# Side-chain substitutions in a minibinder against a Bacteroides toprim domain-containing protein

This site on a toprim domain-containing protein from Bacteroides poses a mixed chemical problem. A strand edge offers backbone hydrogen bonds, neighbouring helices present aromatic and aliphatic side chains, and polar, charged loops run between them. An 86-residue minibinder has to meet these surfaces together.

Target sequence: MDRRQSSVLVFEGFMDYLSYLALKKGQAVPDCVVLNSVANLPKAVDILRSYGQVCCFLDNDEAGRKAVEDIGRQCEKVIDKAVHYLPHKDLNEFLQERIKSSLADRTKLGQACG

Starting binder: QNSNKVYVWKGEEATKLRIALEFAAEKIVEKMRKKKKKAAKKLKKKFLKALKKRRKKGEFPGISDKQIKKQLKLFVELKIAELENQ

Predicted starting complex, target first:
């Protein structure tokens, strides 16, 4: 695979990656790296460098933000996607809230009738 | 949990898991909408067992059975939400 024309996604955990797959239904699925902890980032840097673009889906906390900065120092093109699921800590929490909100709209209609 | 390992999945590997989870969720929801709760529960166990066998053969490295079970639940809930918004 030609790394210069492909993206790689970075997640801290598999639950976030699987949440991505659920939210991006029907779309092409990029390669991904699951860190298990941002402390493992040094083990991933050479892999991430082999891609043309790195999209980060890390936690909205200090460790996650520092990890994005570190990736940005070592990879040519880095996009931080964590802003898209603020104020949630991670993508999995975002998905759970999105489902809950969809069901809550249905529940609000039921409450008004009851 | 293999907290000291980094896992790399090719999009093809992820697509296989998404297809399996989407298919499983679709079939489970189909039973639930027909009010066949026992059949839905049995089917969920069947799909989880099949995914566990695939994982033990080396597919989906690094993910746990617990994580797959949680994700199947979310795929089912998402499918229900999508259908009820139509």

All structures and binding effects here are predictions from modelled interfaces, not measurements. Each trial makes a substitution in the reference, the best binder up to that point.

## Trial 1: S3Q

S3Q is likely neutral for binding, relative to the starting design. Binder Ser3, in the N-terminal loop, hydrogen-bonds to target Asn40 through its backbone. Glutamine keeps that bond, which may explain why a longer side chain matters little.

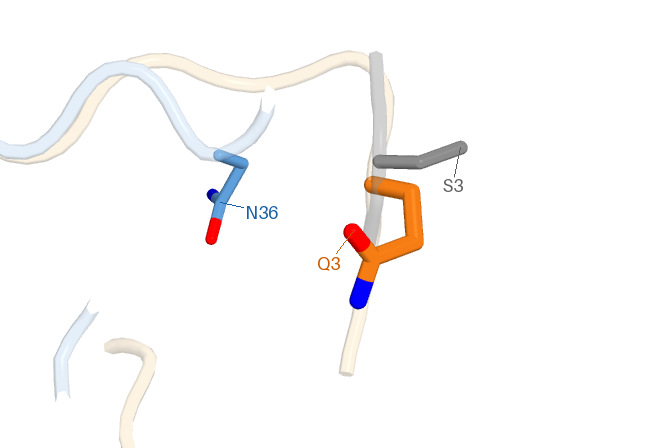
S3Q near target Asn36, with the old side chain gray, the new one orange and target residues blue. Only one of the repeated predictions is pictured each time, with dashes for its possible hydrogen bonds; only those that persist from model to model count as bonds in the text.

## Trial 2: V6D

The predicted grip of the V6D variant loosens greatly. Binder Val6, just before the strand, rests against target Leu35, Asn40 and Ala44, whereas aspartate finds no lasting partner. The backbone bonds from binder Asn2, Ser3 and Asn4 to the target also disappear. A carboxylate is costly to bury against nonpolar groups, and losing valine plausibly releases the whole loop. Val6 stays.

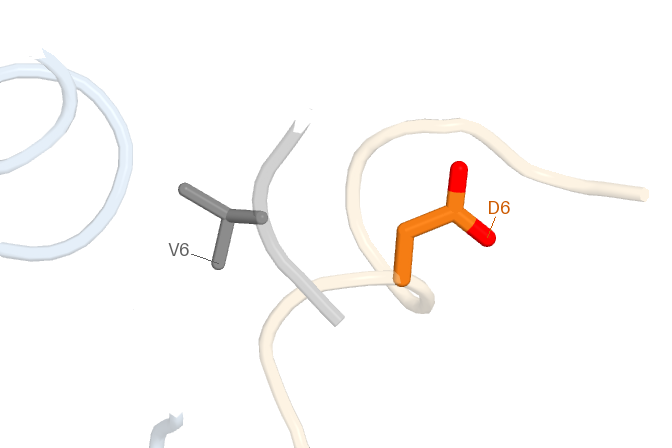
V6D, with the old binder laid onto the new pose and no target residue near enough to draw.

## Trial 3: Q71A

Q71A may make the binder more potent, according to the prediction. In the binder's third helix, alanine touches target Leu18 as glutamine did. Binder Leu74 shifts from target Gln96 to Leu95, binder Phe75 gains target Leu21, and binder Ala14 gains target Val29. A small, helix-friendly residue probably lets the surrounding nonpolar groups seat better. This variant becomes the reference.

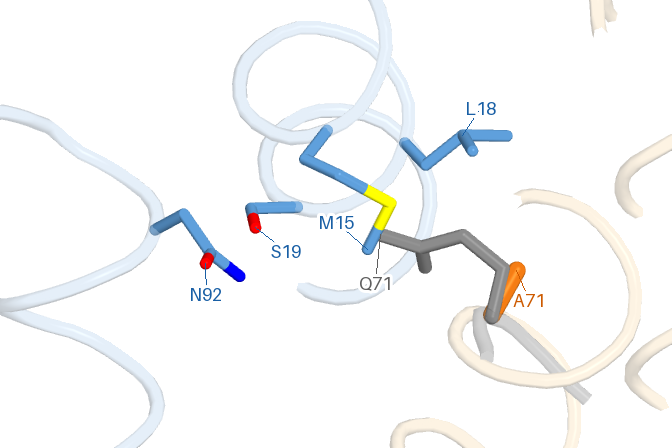
Q71A among target Met15, Leu18, Ser19 and Asn92.

## Trial 4: S3P

S3P does essentially nothing to predicted binding. Binder Pro3 retains the backbone bond to target Asn40. Proline has no amide hydrogen to donate, so the bond presumably uses its carbonyl. The reference keeps serine.

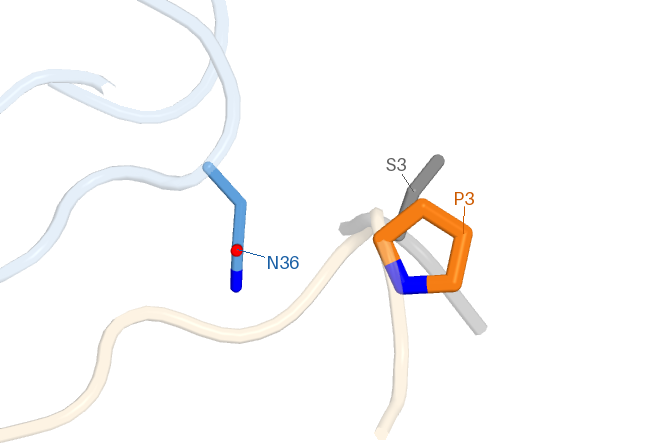
S3P near target Asn36.

## Trial 5: E82D

The calculations indicate that E82D is neutral toward complex formation. Binder Glu82, late in the third helix, forms a salt bridge with target Lys25, and so does the shorter aspartate. The flexible lysine can probably absorb the difference in reach. Glu82 remains.

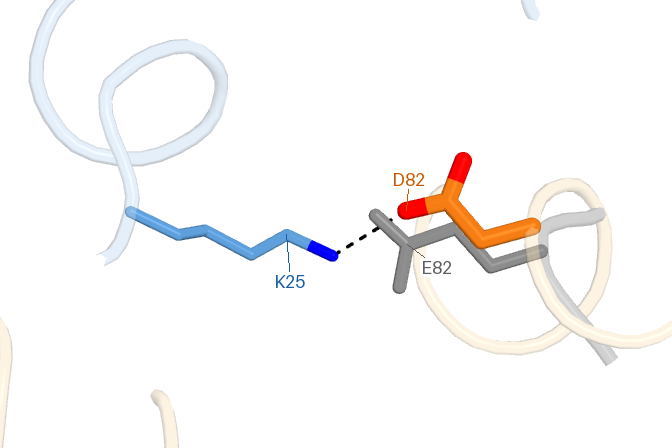
E82D beside target Lys25.

## Trial 6: W9Y

The complex bearing W9Y is likely tighter than the reference complex. Both residues pair the binder's strand with the backbone of target Cys32 and lie against target Phe14 and Tyr17. Tyrosine trades side-chain contact with target Cys32 for Val34.

Elsewhere, binder Thr15 gains a hydrogen bond to the backbone of target Val29, binder Leu17 meets target Leu21, and binder Ile63 reaches target Tyr17. Removing the bulky indole may let these neighbours settle in. The reference now carries both Q71A and W9Y.

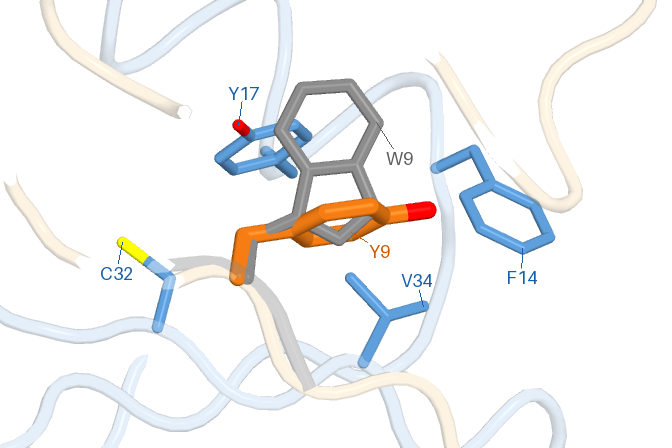
W9Y among target Phe14, Tyr17, Cys32 and Val34.

## Trial 7: Y9G

Y9G is likely very detrimental to binding. Glycine preserves the backbone pairing with target Cys32 but leaves no side chain against target Phe14, Tyr17 and Val34. Binder Tyr7 takes up some of those contacts, yet binder Leu17 loses target Leu21, and binder Ile63 loses target Tyr17 and Leu18. Backbone pairing alone appears insufficient, and glycine's flexibility may also unsettle the strand. Tyr9 stays.

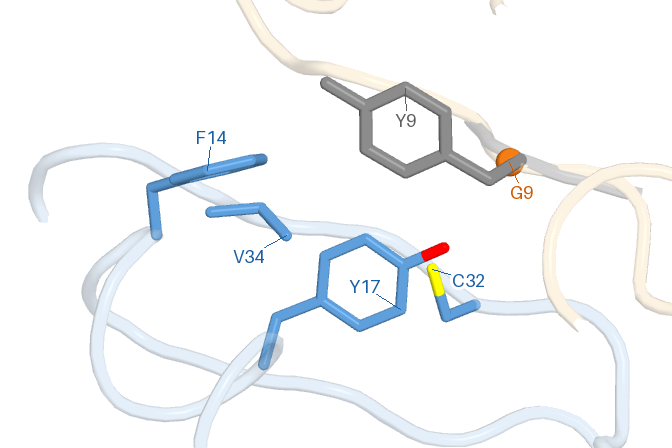
Y9G with target Phe14, Tyr17, Cys32 and Val34.

## Trial 8: E82M

With E82M, the modelled grip neither tightens nor loosens. Binder Met82 gives up the salt bridge to target Lys25 and makes no persistent contact. Other contacts shuffle, with binder Leu78 picking up target Leu23, for example. The ion pair may be worth little, as is common where water competes, or the shifts may offset its loss. The reference is unchanged.

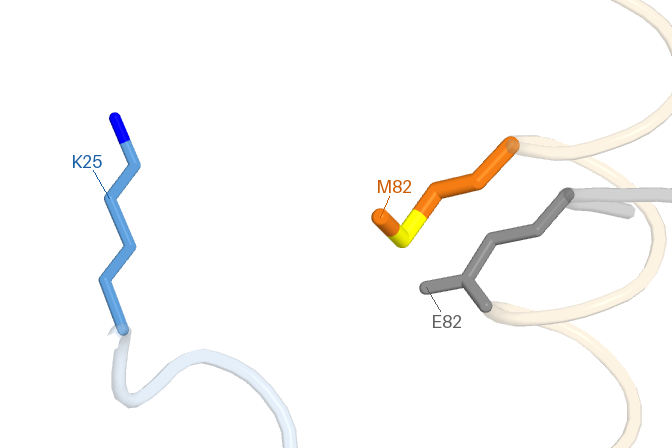
E82M near target Lys25.

## Trial 9: N4H

N4H is predicted to leave the binder about equally potent. Asparagine and histidine at this binder loop position both engage target Lys43 through the main chain, so the imidazole seems to add nothing. Asn4 is retained.

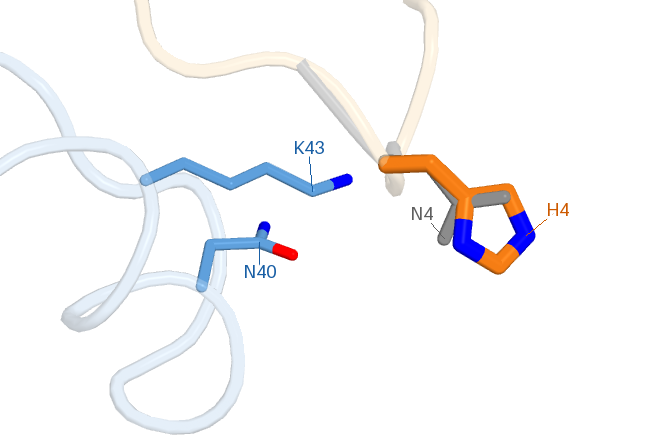
N4H near target Asn40 and Lys43.

## Trial 10: A71M

A71M reduces predicted binding. Binder Met71 touches target Met15 as well as Leu18, and binder Leu74 gains target Gln96 and Ile99. However, binder Thr15 loses its bond to target Val29, and binder Gln67 leaves target Phe14. Since both glutamine and methionine trail alanine here, the difficulty is probably size more than polarity. Ala71 stays.

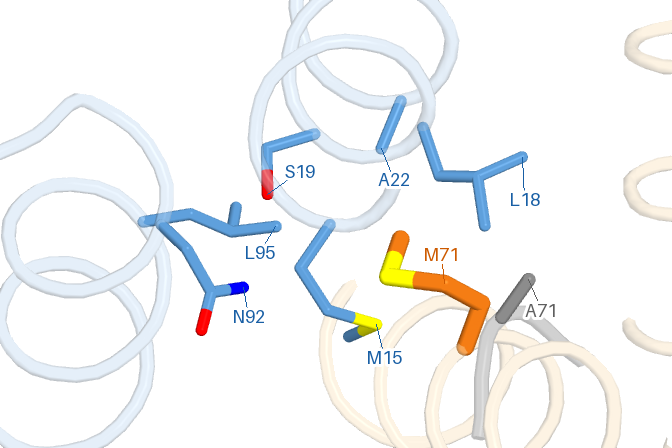
A71M among target Met15, Leu18, Ser19, Ala22, Asn92 and Leu95.

## Trial 11: L74F

The calculations indicate that L74F strongly disfavors complex formation. Binder Leu74, in the third helix, contacts target Leu95, and phenylalanine extends this to target Ser19, Gln96 and Ile99. Farther away, binder Tyr7 loses target Phe14, binder Leu17 loses target Leu21, and the bond from binder Thr15 to target Val29 breaks. The rigid ring may act as a wedge, gaining local contact while displacing the rest of the binder. Leucine is kept.

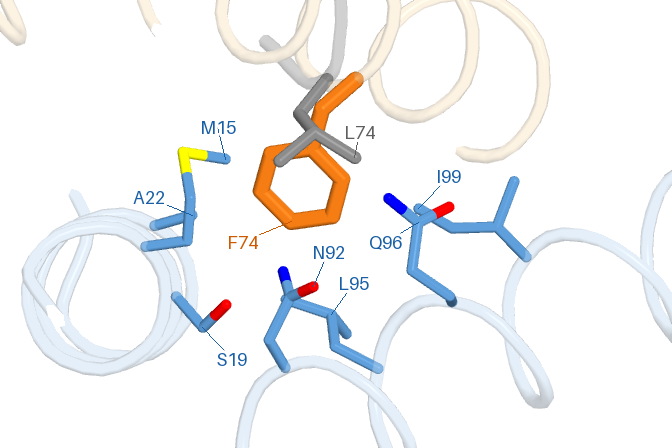
L74F with target Ser19, Leu95, Gln96, Ile99 and their neighbours.

## Trial 12: Q67E

The Q67E complex is likely no different in strength from the reference complex. Early in the binder's third helix, glutamate lies against target Phe14 and Met15 just as glutamine does. Their shared methylene groups may supply the contact while the tip stays hydrated. Gln67 remains.

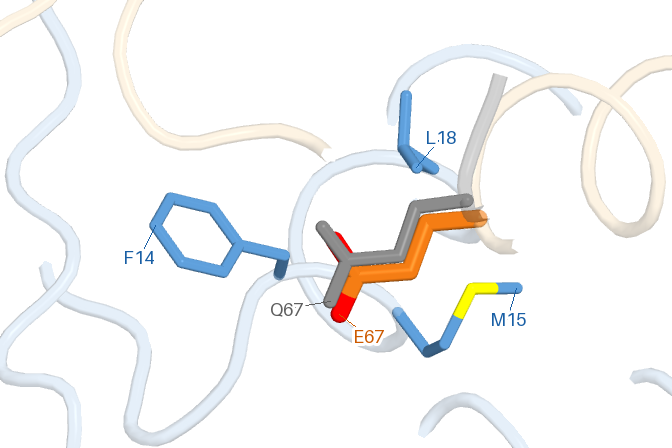
Q67E beside target Phe14, Met15 and Leu18.

## Trial 13: S3K

S3K is likely neutral for binding. Binder Lys3 keeps the backbone bond to target Asn40, as serine, glutamine and proline do. Even a positive charge seems immaterial here, and it is not carried forward.

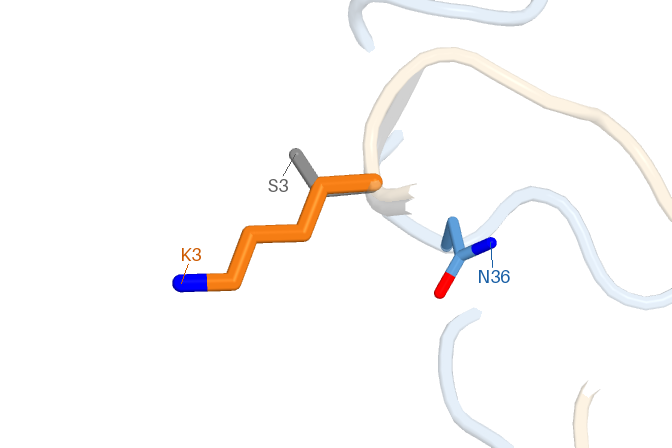
S3K near target Asn36.

## Trial 14: Y9I

The computed grip of the Y9I variant is about the same as that of the reference. Binder Ile9 keeps the backbone pairing with target Cys32 and the packing on target Tyr17, but loses target Phe14 and Val34. Binder Gln67 also leaves target Phe14.

The contacts do not explain why these losses cost so little, though isoleucine's preference for strands may help. Across the variants, this position seems to want a substantial side chain smaller than tryptophan, not necessarily aromatic. The reference keeps tyrosine.

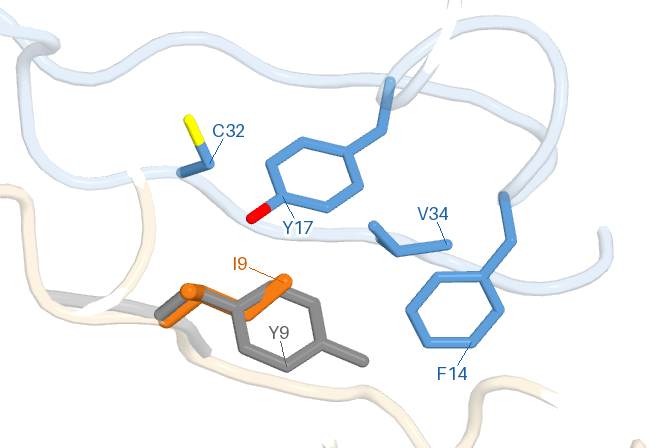
Y9I with target Phe14, Tyr17, Cys32 and Val34.

## Trial 15: R18Q

R18Q is expected to leave the binder similarly potent. Binder Arg18, in the first helix, lies along target Leu21 and Lys24 and hydrogen-bonds to the backbone of target Gln27. Glutamine bonds instead to the backbones of target Leu21 and Lys24, and touches target Leu21 and Lys25. A neutral donor apparently serves as well as a charged one. Arg18 stays.

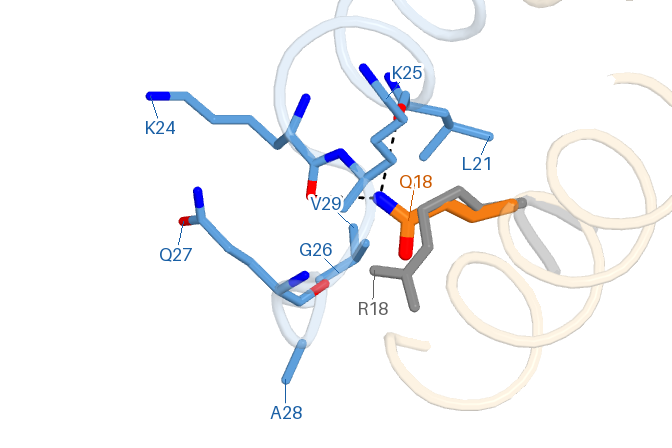
R18Q beside target Leu21 and the loop from Lys24 to Val29.

## Trial 16: R18K

R18K has essentially no effect on modelled binding. Binder Lys18 bonds to the backbones of target Leu21, Lys24 and Gly26 in place of Gln27, and extends arginine's packing to target Gln27 and Val29. The wider reach brings no advantage, perhaps because these bonds largely replace ones with water. Lysine is not adopted.

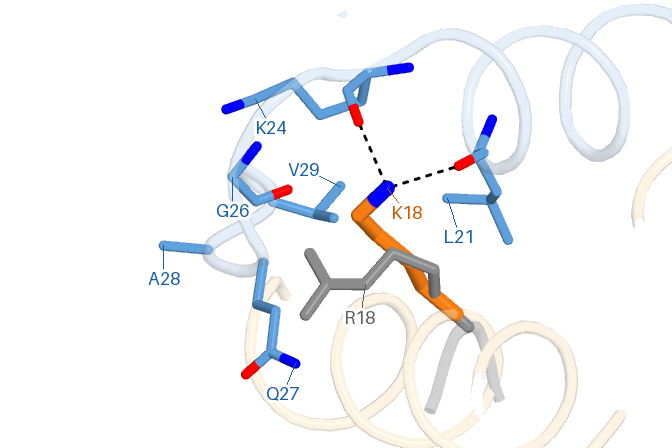
R18K with target Leu21, Lys24, Gly26, Gln27 and Val29.

## Trial 17: R18N

The calculations indicate that R18N is neutral toward complex formation. Binder Asn18 still touches target Leu21 and bonds to the backbones of target Gly26 and Gln27. Binder Thr15, Ile19 and Glu22 gain contacts along this target loop, while binder Ala14 loses target Val29. The loop seems able to accommodate donors of different lengths. The reference stands.

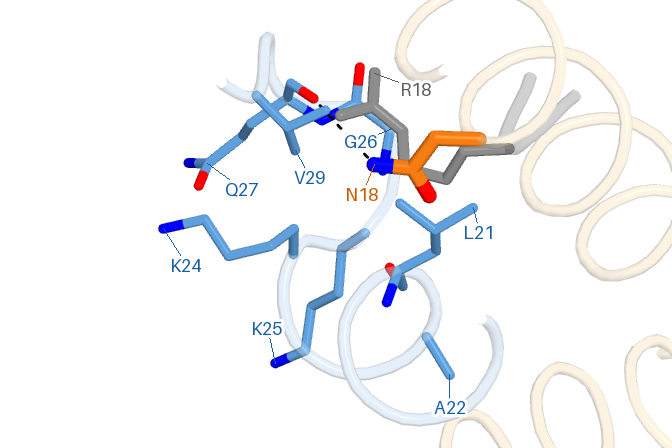
R18N beside target Leu21, Gly26, Gln27 and neighbouring residues.

## The final design

The best design carries W9Y and Q71A. It is predicted to bind far better than the starting design, and its interface is modelled with confidence.

Final binder: QNSNKVYVYKGEEATKLRIALEFAAEKIVEKMRKKKKKAAKKLKKKFLKALKKRRKKGEFPGISDKQIKKALKLFVELKIAELENQ

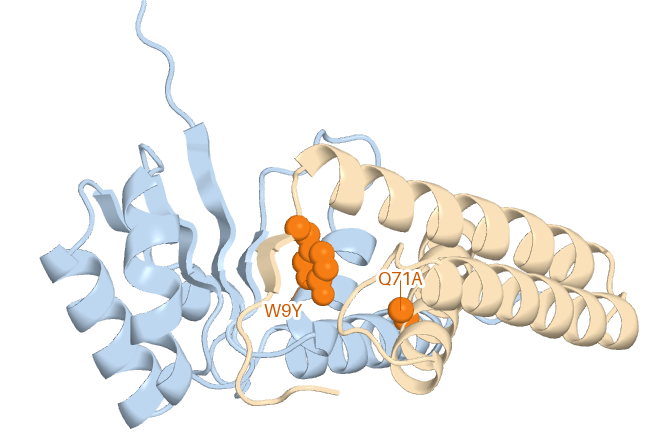
The final complex, with the target pale blue, the binder pale orange and the W9Y and Q71A side chains as orange spheres.

## What the predictions favor against this target

The predictions favor a binder strand paired with target Cys32 and Val34 and supported by nonpolar packing. Binder position 6 does well with valine against target Leu35, Asn40 and Ala44. Position 9 favors tyrosine or isoleucine against target Tyr17. On the binder's third helix, small alanine suits position 71, opposite target Leu18, and leucine suits position 74, opposite target Leu95.

Other binder positions appear permissive. Positions 3 and 4 act through their backbones, position 18 accepts each hydrogen-bond donor tried, position 67 takes an amide or an acid, and position 82 can do without its salt bridge.

The predictions argue against aspartate at binder position 6, glycine or bulky tryptophan at 9, long side chains at 71 and phenylalanine at 74. Extra contact around a large side chain is a poor trade when it appears to unseat the rest of the interface.